The target is a protein from Eubacteriales that contains a cro/C1-type helix-turn-helix domain, and the sequence used here may be just one domain of it. The binder is a nanobody, with residues numbered sequentially along each chain rather than by an antibody scheme.

Target sequence: MLFKALRVRMVEKEILQAEVARRAGMAESTLSSRMQGRQPFTAWQIESIADVLQIPPEEWHHYFFDRAPGNKKAG

Starting nanobody: QVQLQESGGGLVQPGGSLRLSCSASGSISGSFFIGWYRQALGKQRELVANIYSGGSTYYIDSVKGRFTISRDNAKNMVYLQMNSLKPEDTAVYFCNAYIESAGGDGDLENYWGQGTQVTVSS

Predicted complex (target, then binder):
Amino acid sequence: MLFKALRVRMVEKEILQAEVARRAGMAESTLSSRMQGRQPFTAWQIESIADVLQIPPEEWHHYFFDRAPGNKKAG
Amino acid sequence: QVQLQESGGGLVQPGGSLRLSCSASGSISGSFFIGWYRQALGKQRELVANIYSGGSTYYIDSVKGRFTISRDNAKNMVYLQMNSLKPEDTAVYFCNAYIESAGGDGDLENYWGQGTQVTVSS
């Protein structure tokens, strides 16, 4: 499952993916495409999602870059 | 298209130091995330250290105080200074970067180097 930590964070914060997308300023289909690895995140998308989910910069690596770079698992 | 190439690995005794370099064939000034990962034999690849576009750095607990990540945008170089090396630091080390695409859509493109072996053994 791509972006497992991010999905768990949404559950912990009790915010549905559609609401995360809305608050981060993107369509839910846009967020879904990135979460499924069909398209890479942009920097502003990462920053916006992290703001909604209250993820500080020192933790971004865990949610966006560790084990889930785009379309494949980290090695 | 950016190509990354690591260098500076080798065999060192415990307590020793190595400086890894990652040379990029193109500009890294548009990078959002640059990281060093390592993979020990039979284990999954793990993040060791990273630096963000704003300059903030991050390290996993096992290397804090011993490893330092840095970058030189003018030279398209990324470094990992490794001090006080331990046998558990033995691994292949990989340079990784997420760089904004040149097409202007802002998508972060992911690049990996081929790896450099670090062996810490008495």
């Amino acid at each position: 499952m791509l972006f497992k930590a991010l999905r768990v964070r949404m559950v912990e914060k009790e915010i549905l993916q559609a609401e995360v997308a809305r608050r981060a300023g993107m369509a839910e289909s846009t967020l879904s495409s990135r979460m499924q690895g069909r398209q890479p995140f942009t920097a502003w998308q990462i920053e916006s999602i992290a703001d909604v989910l209250q993820i500080p910069p020192e933790e971004w690596h865990h949610y966006f870059f560790d084990r889930a770079p785009g379309n494949k698992k980290a090695g | 298209q950016v190509q990354l190439q690591e260098s500076g690995g080798g065999l060192v005794q415990p307590g020793g130091s190595l400086r890894l370099s990652c040379s990029a064939s193109g500009s890294i000034s548009g990078s959002f995330f640059i990281g060093w990962y390592r993979q020990a034999l039979g284990k999954q690849r793990e993040l060791v250290a990273n630096i963000y576009s704003g300059g903030s750095t991050y390290y996993i607990d096992s290397v804090k105080g011993r490893f330092t990540i840095s970058r030189d945008n003018a030279k398209n170089m990324v470094y990992l200074q490794m001090n006080s090396l331990k046998p558990e630091d033995t691994a292949v080390y990989f340079c990784n970067a997420y760089i904004e695409s040149a097409g202007g859509d802002g998508d972060l493109e992911n690049y990996w180097g081929q790896g450099t072996q670090v062996t810490v053994s008495s």

The site lies in the C-terminal half of the target, where helical residues, including Ala43, Ile46, Trp60 and His61, adjoin loop residues such as Phe41 and Phe65. All structures and outcomes described here come from prediction, and none from experiment. Each variant is built on and compared with the current lead, initially the starting nanobody.

## Variant 1: D105S

Asp105, in the binder's CDR3, only grazes the target's Thr42. D105S leaves predicted binding essentially unchanged and is not kept. Serine makes the same marginal contact, suggesting that the charge matters little.

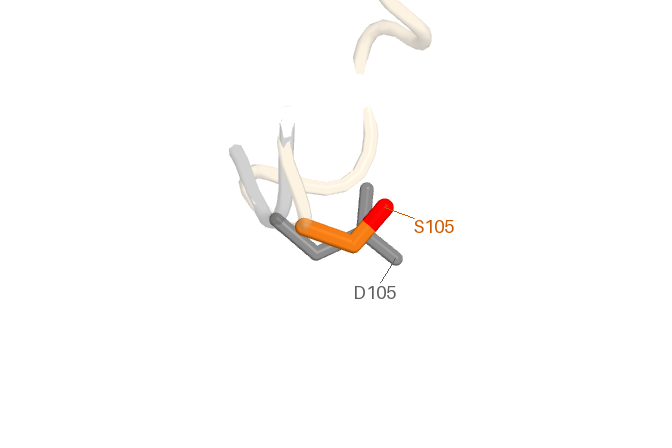
D105S, with no target residue near enough to draw; close-ups show old side chains in gray, new ones in orange and target residues in blue. Each close-up shows one of several predicted models, with close polar atoms joined by dashes; the discussion ignores those that don't recur across predictions.

## Variant 2: Y52V

Tyr52, in CDR2, rests against the target's Trp60 and Phe65 and hydrogen-bonds to the backbone of His61. The Y52V variant is predicted to bind more tightly and becomes the current lead. Valine retains only the Trp60 contact, but the binder's Phe33 now reaches His61 and its Ser56 reaches Pro57. A smaller side chain may let neighboring residues settle closer to the target.

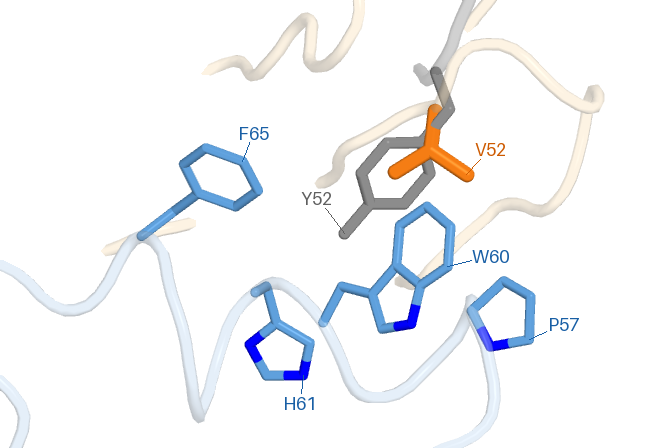
Y52V beside the target's Pro57, Trp60, His61 and Phe65.

## Variant 3: D105S

D105S is tried again, now with Val52 present and Asp105 still at the fringe of the target's Thr42. Predicted binding is about the same, so the lead stands. Serine again merely brushes Thr42.

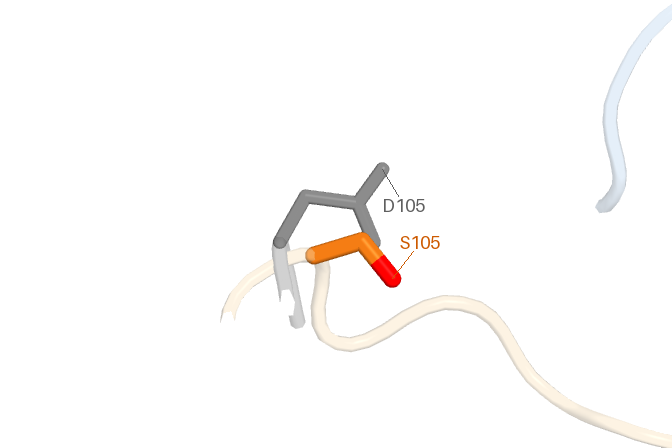
D105S, with no target residue within drawing distance.

## Variant 4: S56R

Ser56, in CDR2, touches the target's Pro57. With S56R, the nanobody is predicted to bind far more weakly, and no reliable complex emerges. Although the target's Glu58 and Glu59 offer opposite charges nearby, arginine may be too bulky for this spot.

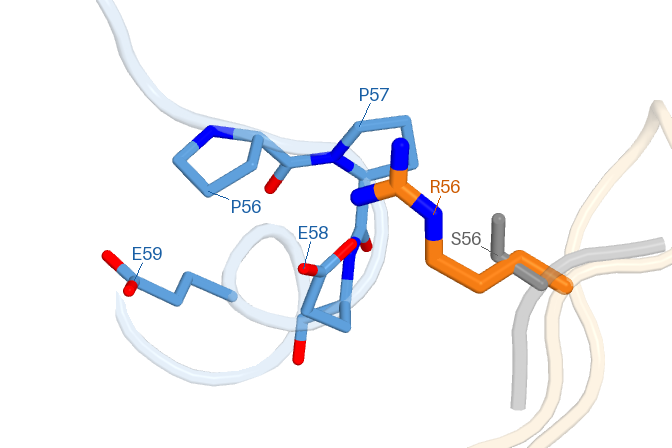
S56R overlaid on the lead's pose, near the target's Pro56, Pro57, Glu58 and Glu59.

## Variant 5: F32V

Phe32, in CDR1, nestles among the target's Ala43, Ile46, Glu47, Trp60 and Phe65. F32V is predicted to diminish binding sharply. The variant cannot be placed with confidence, plausibly because valine is too short to fill this largely hydrophobic pocket.

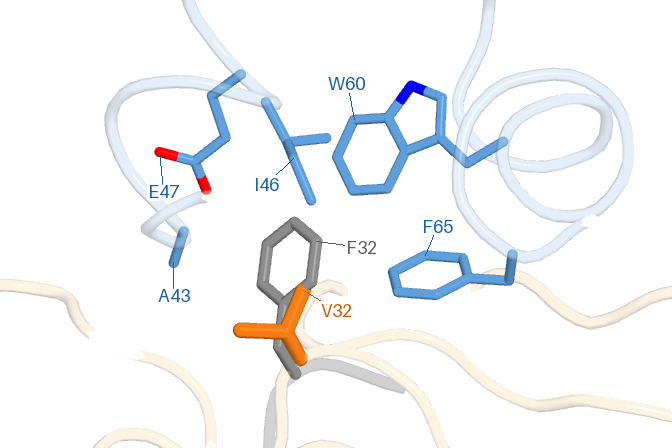
F32V overlaid on the lead's pose, among the target's Ala43, Ile46, Glu47, Trp60 and Phe65.

## Variant 6: F33Y+N50T

Phe33, in CDR1, lies against the target's His61 and Phe65, while Asn50, in CDR2, skims His61. Together, F33Y+N50T are predicted to boost binding, and both are carried forward. The new residues touch the same partners as the old. The target's Phe65 gains a contact with the binder's Leu108, but its backbone loses a hydrogen bond with the binder's Tyr37. These shifts do not clearly explain the gain, and neither mutation can be credited alone.

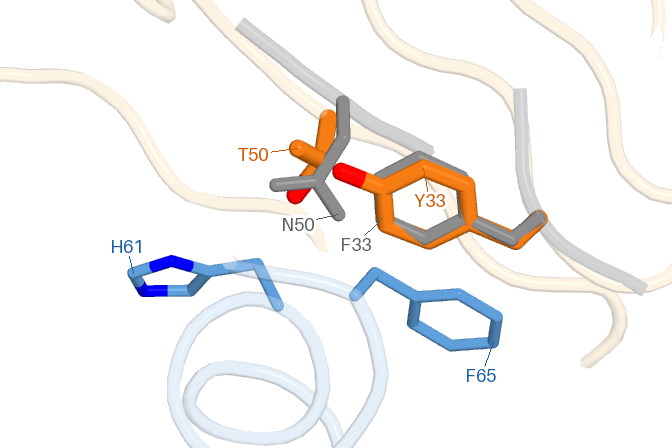
F33Y+N50T with the target's His61 and Phe65.

## Variant 7: F32Y

F32Y adds a hydroxyl to the ring seated among the target's Ala43, Ile46, Glu47, Trp60 and Phe65. The variant is predicted to bind much more weakly. Tyrosine keeps these contacts and even hydrogen-bonds to Glu47, although the binder's Glu100 loses touch with Ala43. Crowding, or the cost of burying a polar group, may outweigh the new bond.

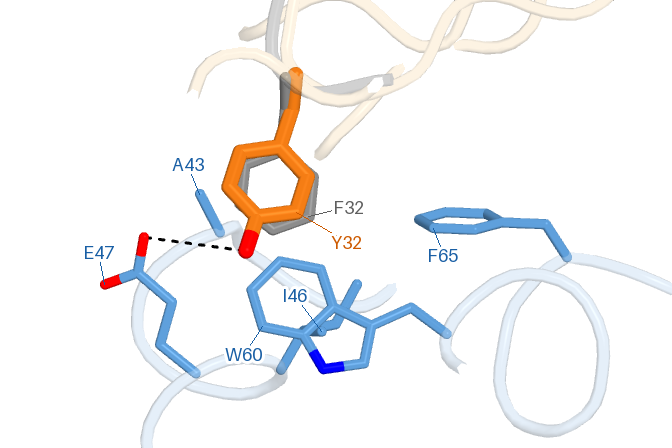
F32Y among the target's Ala43, Ile46, Glu47, Trp60 and Phe65.

## Variant 8: S56D

S56D replaces the serine that meets the target's Pro57. This mutation is predicted to diminish binding. Aspartate preserves the contact but brings a negative charge close to the target's Glu58, probably causing repulsion. Since arginine also fares poorly, a small neutral residue seems to suit the position.

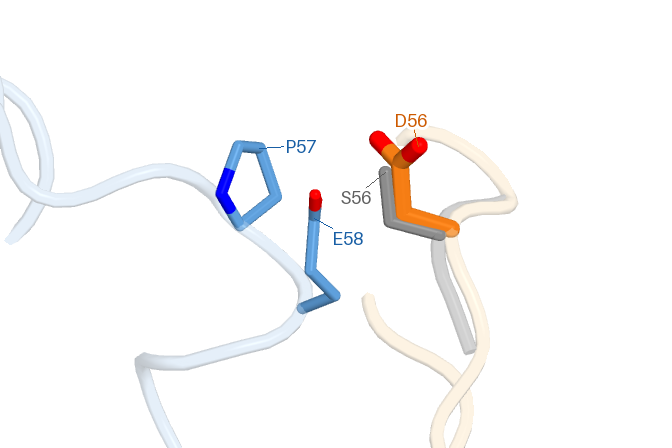
S56D next to the target's Pro57 and Glu58.

## Variant 9: L108F

Leu108, in CDR3, contacts the target's Thr42, Ala43 and Phe65 and shares a backbone hydrogen bond with Phe41. The L108F variant is predicted to bind far more weakly, with no dependable binding arrangement. A rigid ring may not fit where leucine does.

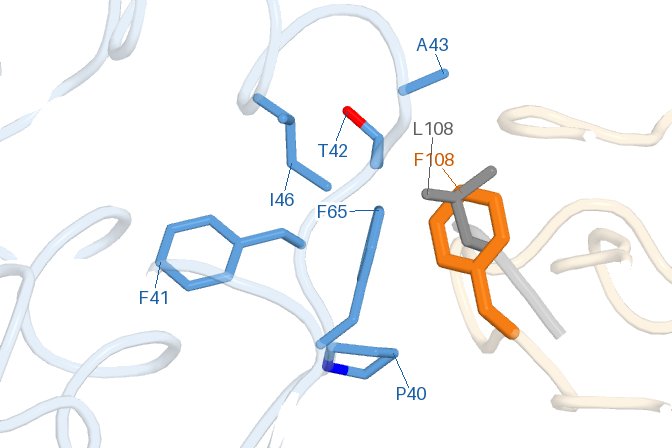
L108F with the target's Pro40, Phe41, Thr42, Ala43, Ile46 and Phe65.

## Variant 10: F32L+T50V

Phe32 occupies the target pocket around Ile46 and Trp60, whereas Thr50 lightly touches His61. F32L+T50V is predicted to diminish binding severely, and the complex becomes uncertain. The earlier results at position 32 cast suspicion on leucine, which lacks the flat ring, but the two mutations are not tested separately.

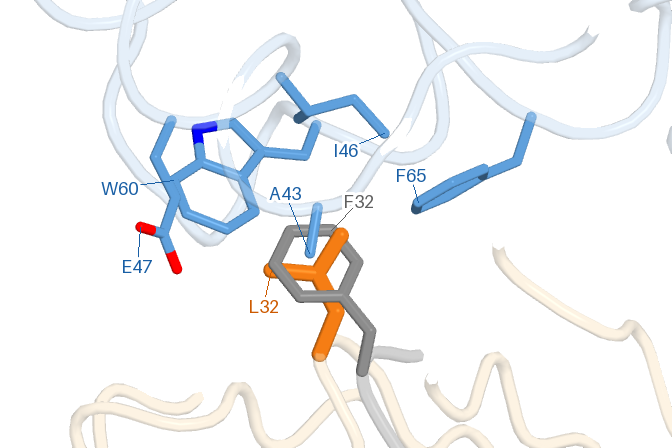
F32L among the target's Ala43, Ile46, Glu47, Trp60 and Phe65.

## Variant 11: Y98D

Tyr98, in CDR3, leans on the target's Phe65. After Y98D, the binder is predicted to bind much more weakly and has no well-defined position on the target. Exchanging an aromatic ring for a short, charged group probably deprives Phe65 of nonpolar cover.

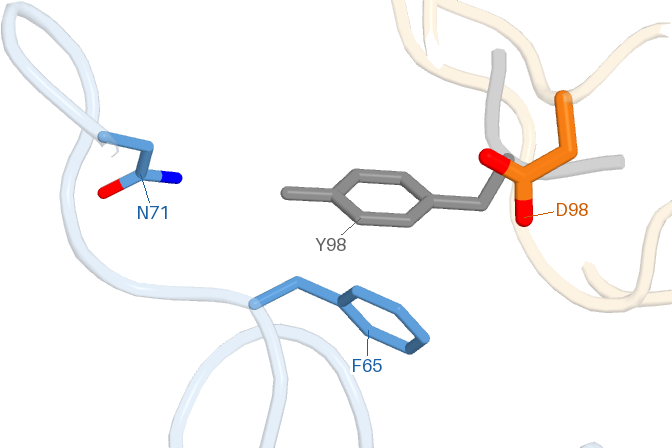
Y98D overlaid on the lead's pose, near the target's Phe65 and Asn71.

## Variant 12: T57L+Y98N

Thr57, in CDR2, makes glancing contact with the target's Glu58, and Tyr98 adjoins Phe65. The T57L+Y98N variant is predicted to bind far more weakly. Both replacements keep their partners, so the contacts alone do not explain the loss. It is consistent with a need for the ring at position 98, though T57L may contribute.

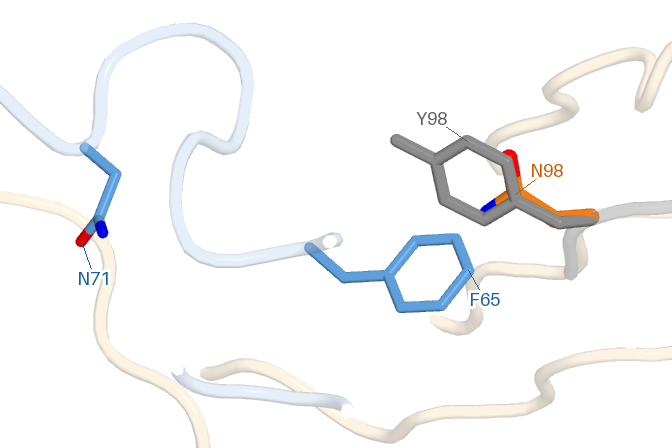
Y98N near the target's Phe65 and Asn71.

## Variant 13: E100I

Glu100, in CDR3, sits against the target's Ala43. E100I is predicted to boost binding and joins the current lead. Isoleucine touches both Ala43 and Trp44, a nonpolar surface that likely suits it better than a carboxylate. Other CDR3 contacts also shift: Gly106 gains a backbone hydrogen bond with Ala43, Leu108 loses its bond with Phe41, and Asp107 gives up both a salt bridge to the target's Arg34 and contact with Pro40.

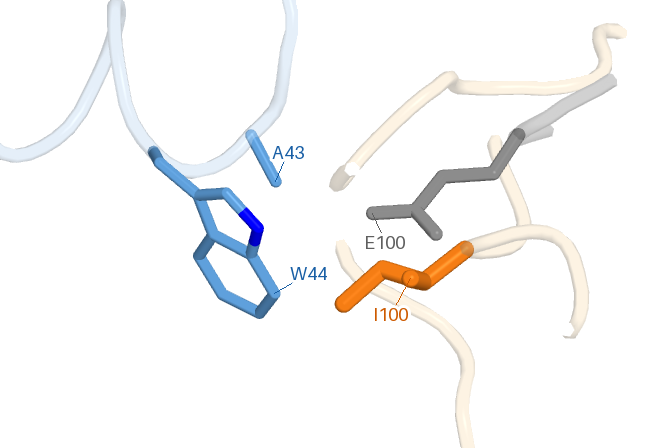
E100I beside the target's Ala43 and Trp44.

## Variant 14: Y58R

The binder's Tyr58, in CDR2, lies against the target's His61. Y58R is predicted to diminish binding greatly. Arginine contacts the target's Glu58 instead, while His61 gains a hydrogen bond from the binder's Tyr33 and a contact with its Tyr37. These apparently cannot replace the tyrosine ring at position 58.

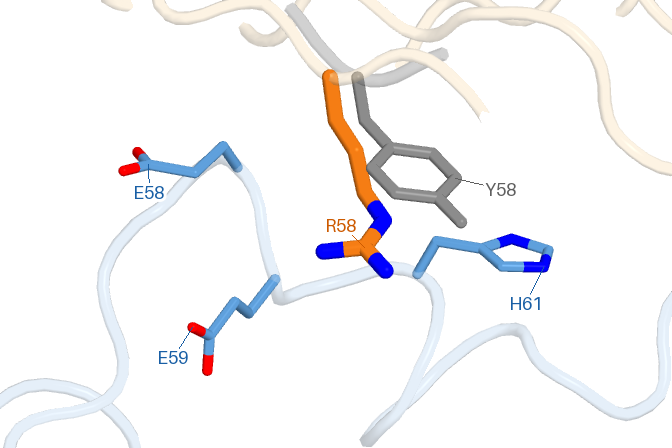
Y58R with the target's Glu58, Glu59 and His61.

## Variant 15: V52Y

Val52 now touches the target's Pro57 and Trp60, and V52Y restores the original residue. The reverted variant is predicted to bind far more weakly. Tyrosine contacts the same pair without recovering its former interactions with His61 and Phe65, suggesting that its bulk is poorly accommodated.

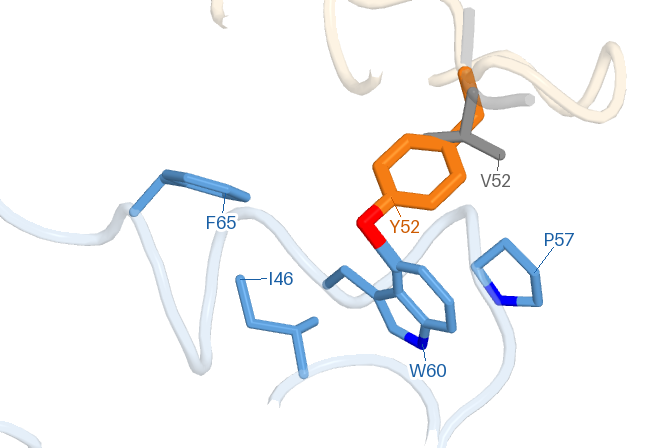
V52Y with the target's Ile46, Pro57, Trp60 and Phe65.

## Variant 16: V52L

V52L lengthens the side chain facing the target's Pro57 and Trp60. It is predicted to diminish binding, so valine stays. Leucine holds both contacts, and the binder's Arg45 and Trp112 newly reach the target's Pro69. Even modest extra bulk may nudge the nanobody out of its preferred position.

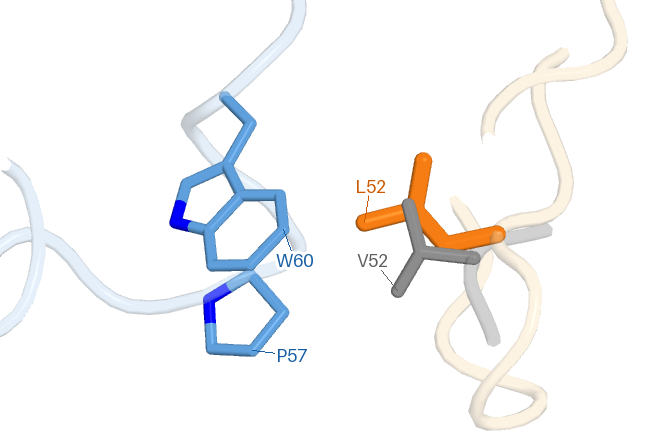
V52L against the target's Pro57 and Trp60.

## The final design and the target's preferences

The best design is variant 13, which carries F33Y+N50T+Y52V+E100I. It is predicted to bind far more tightly than the starting nanobody, and its interface is modelled with confidence.

Final nanobody: QVQLQESGGGLVQPGGSLRLSCSASGSISGSFYIGWYRQALGKQRELVATIVSGGSTYYIDSVKGRFTISRDNAKNMVYLQMNSLKPEDTAVYFCNAYIISAGGDGDLENYWGQGTQVTVSS

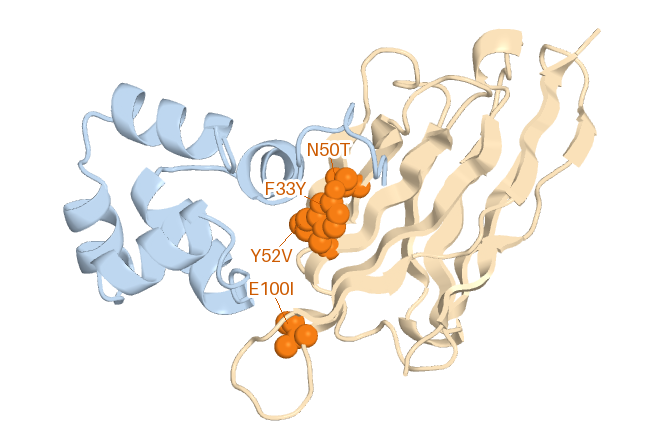
The final complex, with the target in pale blue, the binder in pale orange and side chains that differ from the start as orange spheres.

The predictions favor a closely fitted, mostly hydrophobic interface. At its center, binder position 32 calls for phenylalanine in the pocket formed by the target's Ala43, Ile46, Glu47, Trp60 and Phe65. Aromatic residues at binder positions 33, 58 and 98 cover the target's His61 and Phe65, with Tyr33 favored as a pair with Thr50. Aliphatic side chains complete the fit: Val52 against Pro57 and Trp60, Ile100 against Ala43 and Trp44, and Leu108 against Thr42 and Ala43.

Binder position 56 appears best kept small and neutral, while 105 accepts aspartate or serine. The predictions argue against shrinking or hydroxylating Phe32, adding bulk at 52 or 108, placing either charge at 56, and trading the rings at 58 and 98 for charged side chains.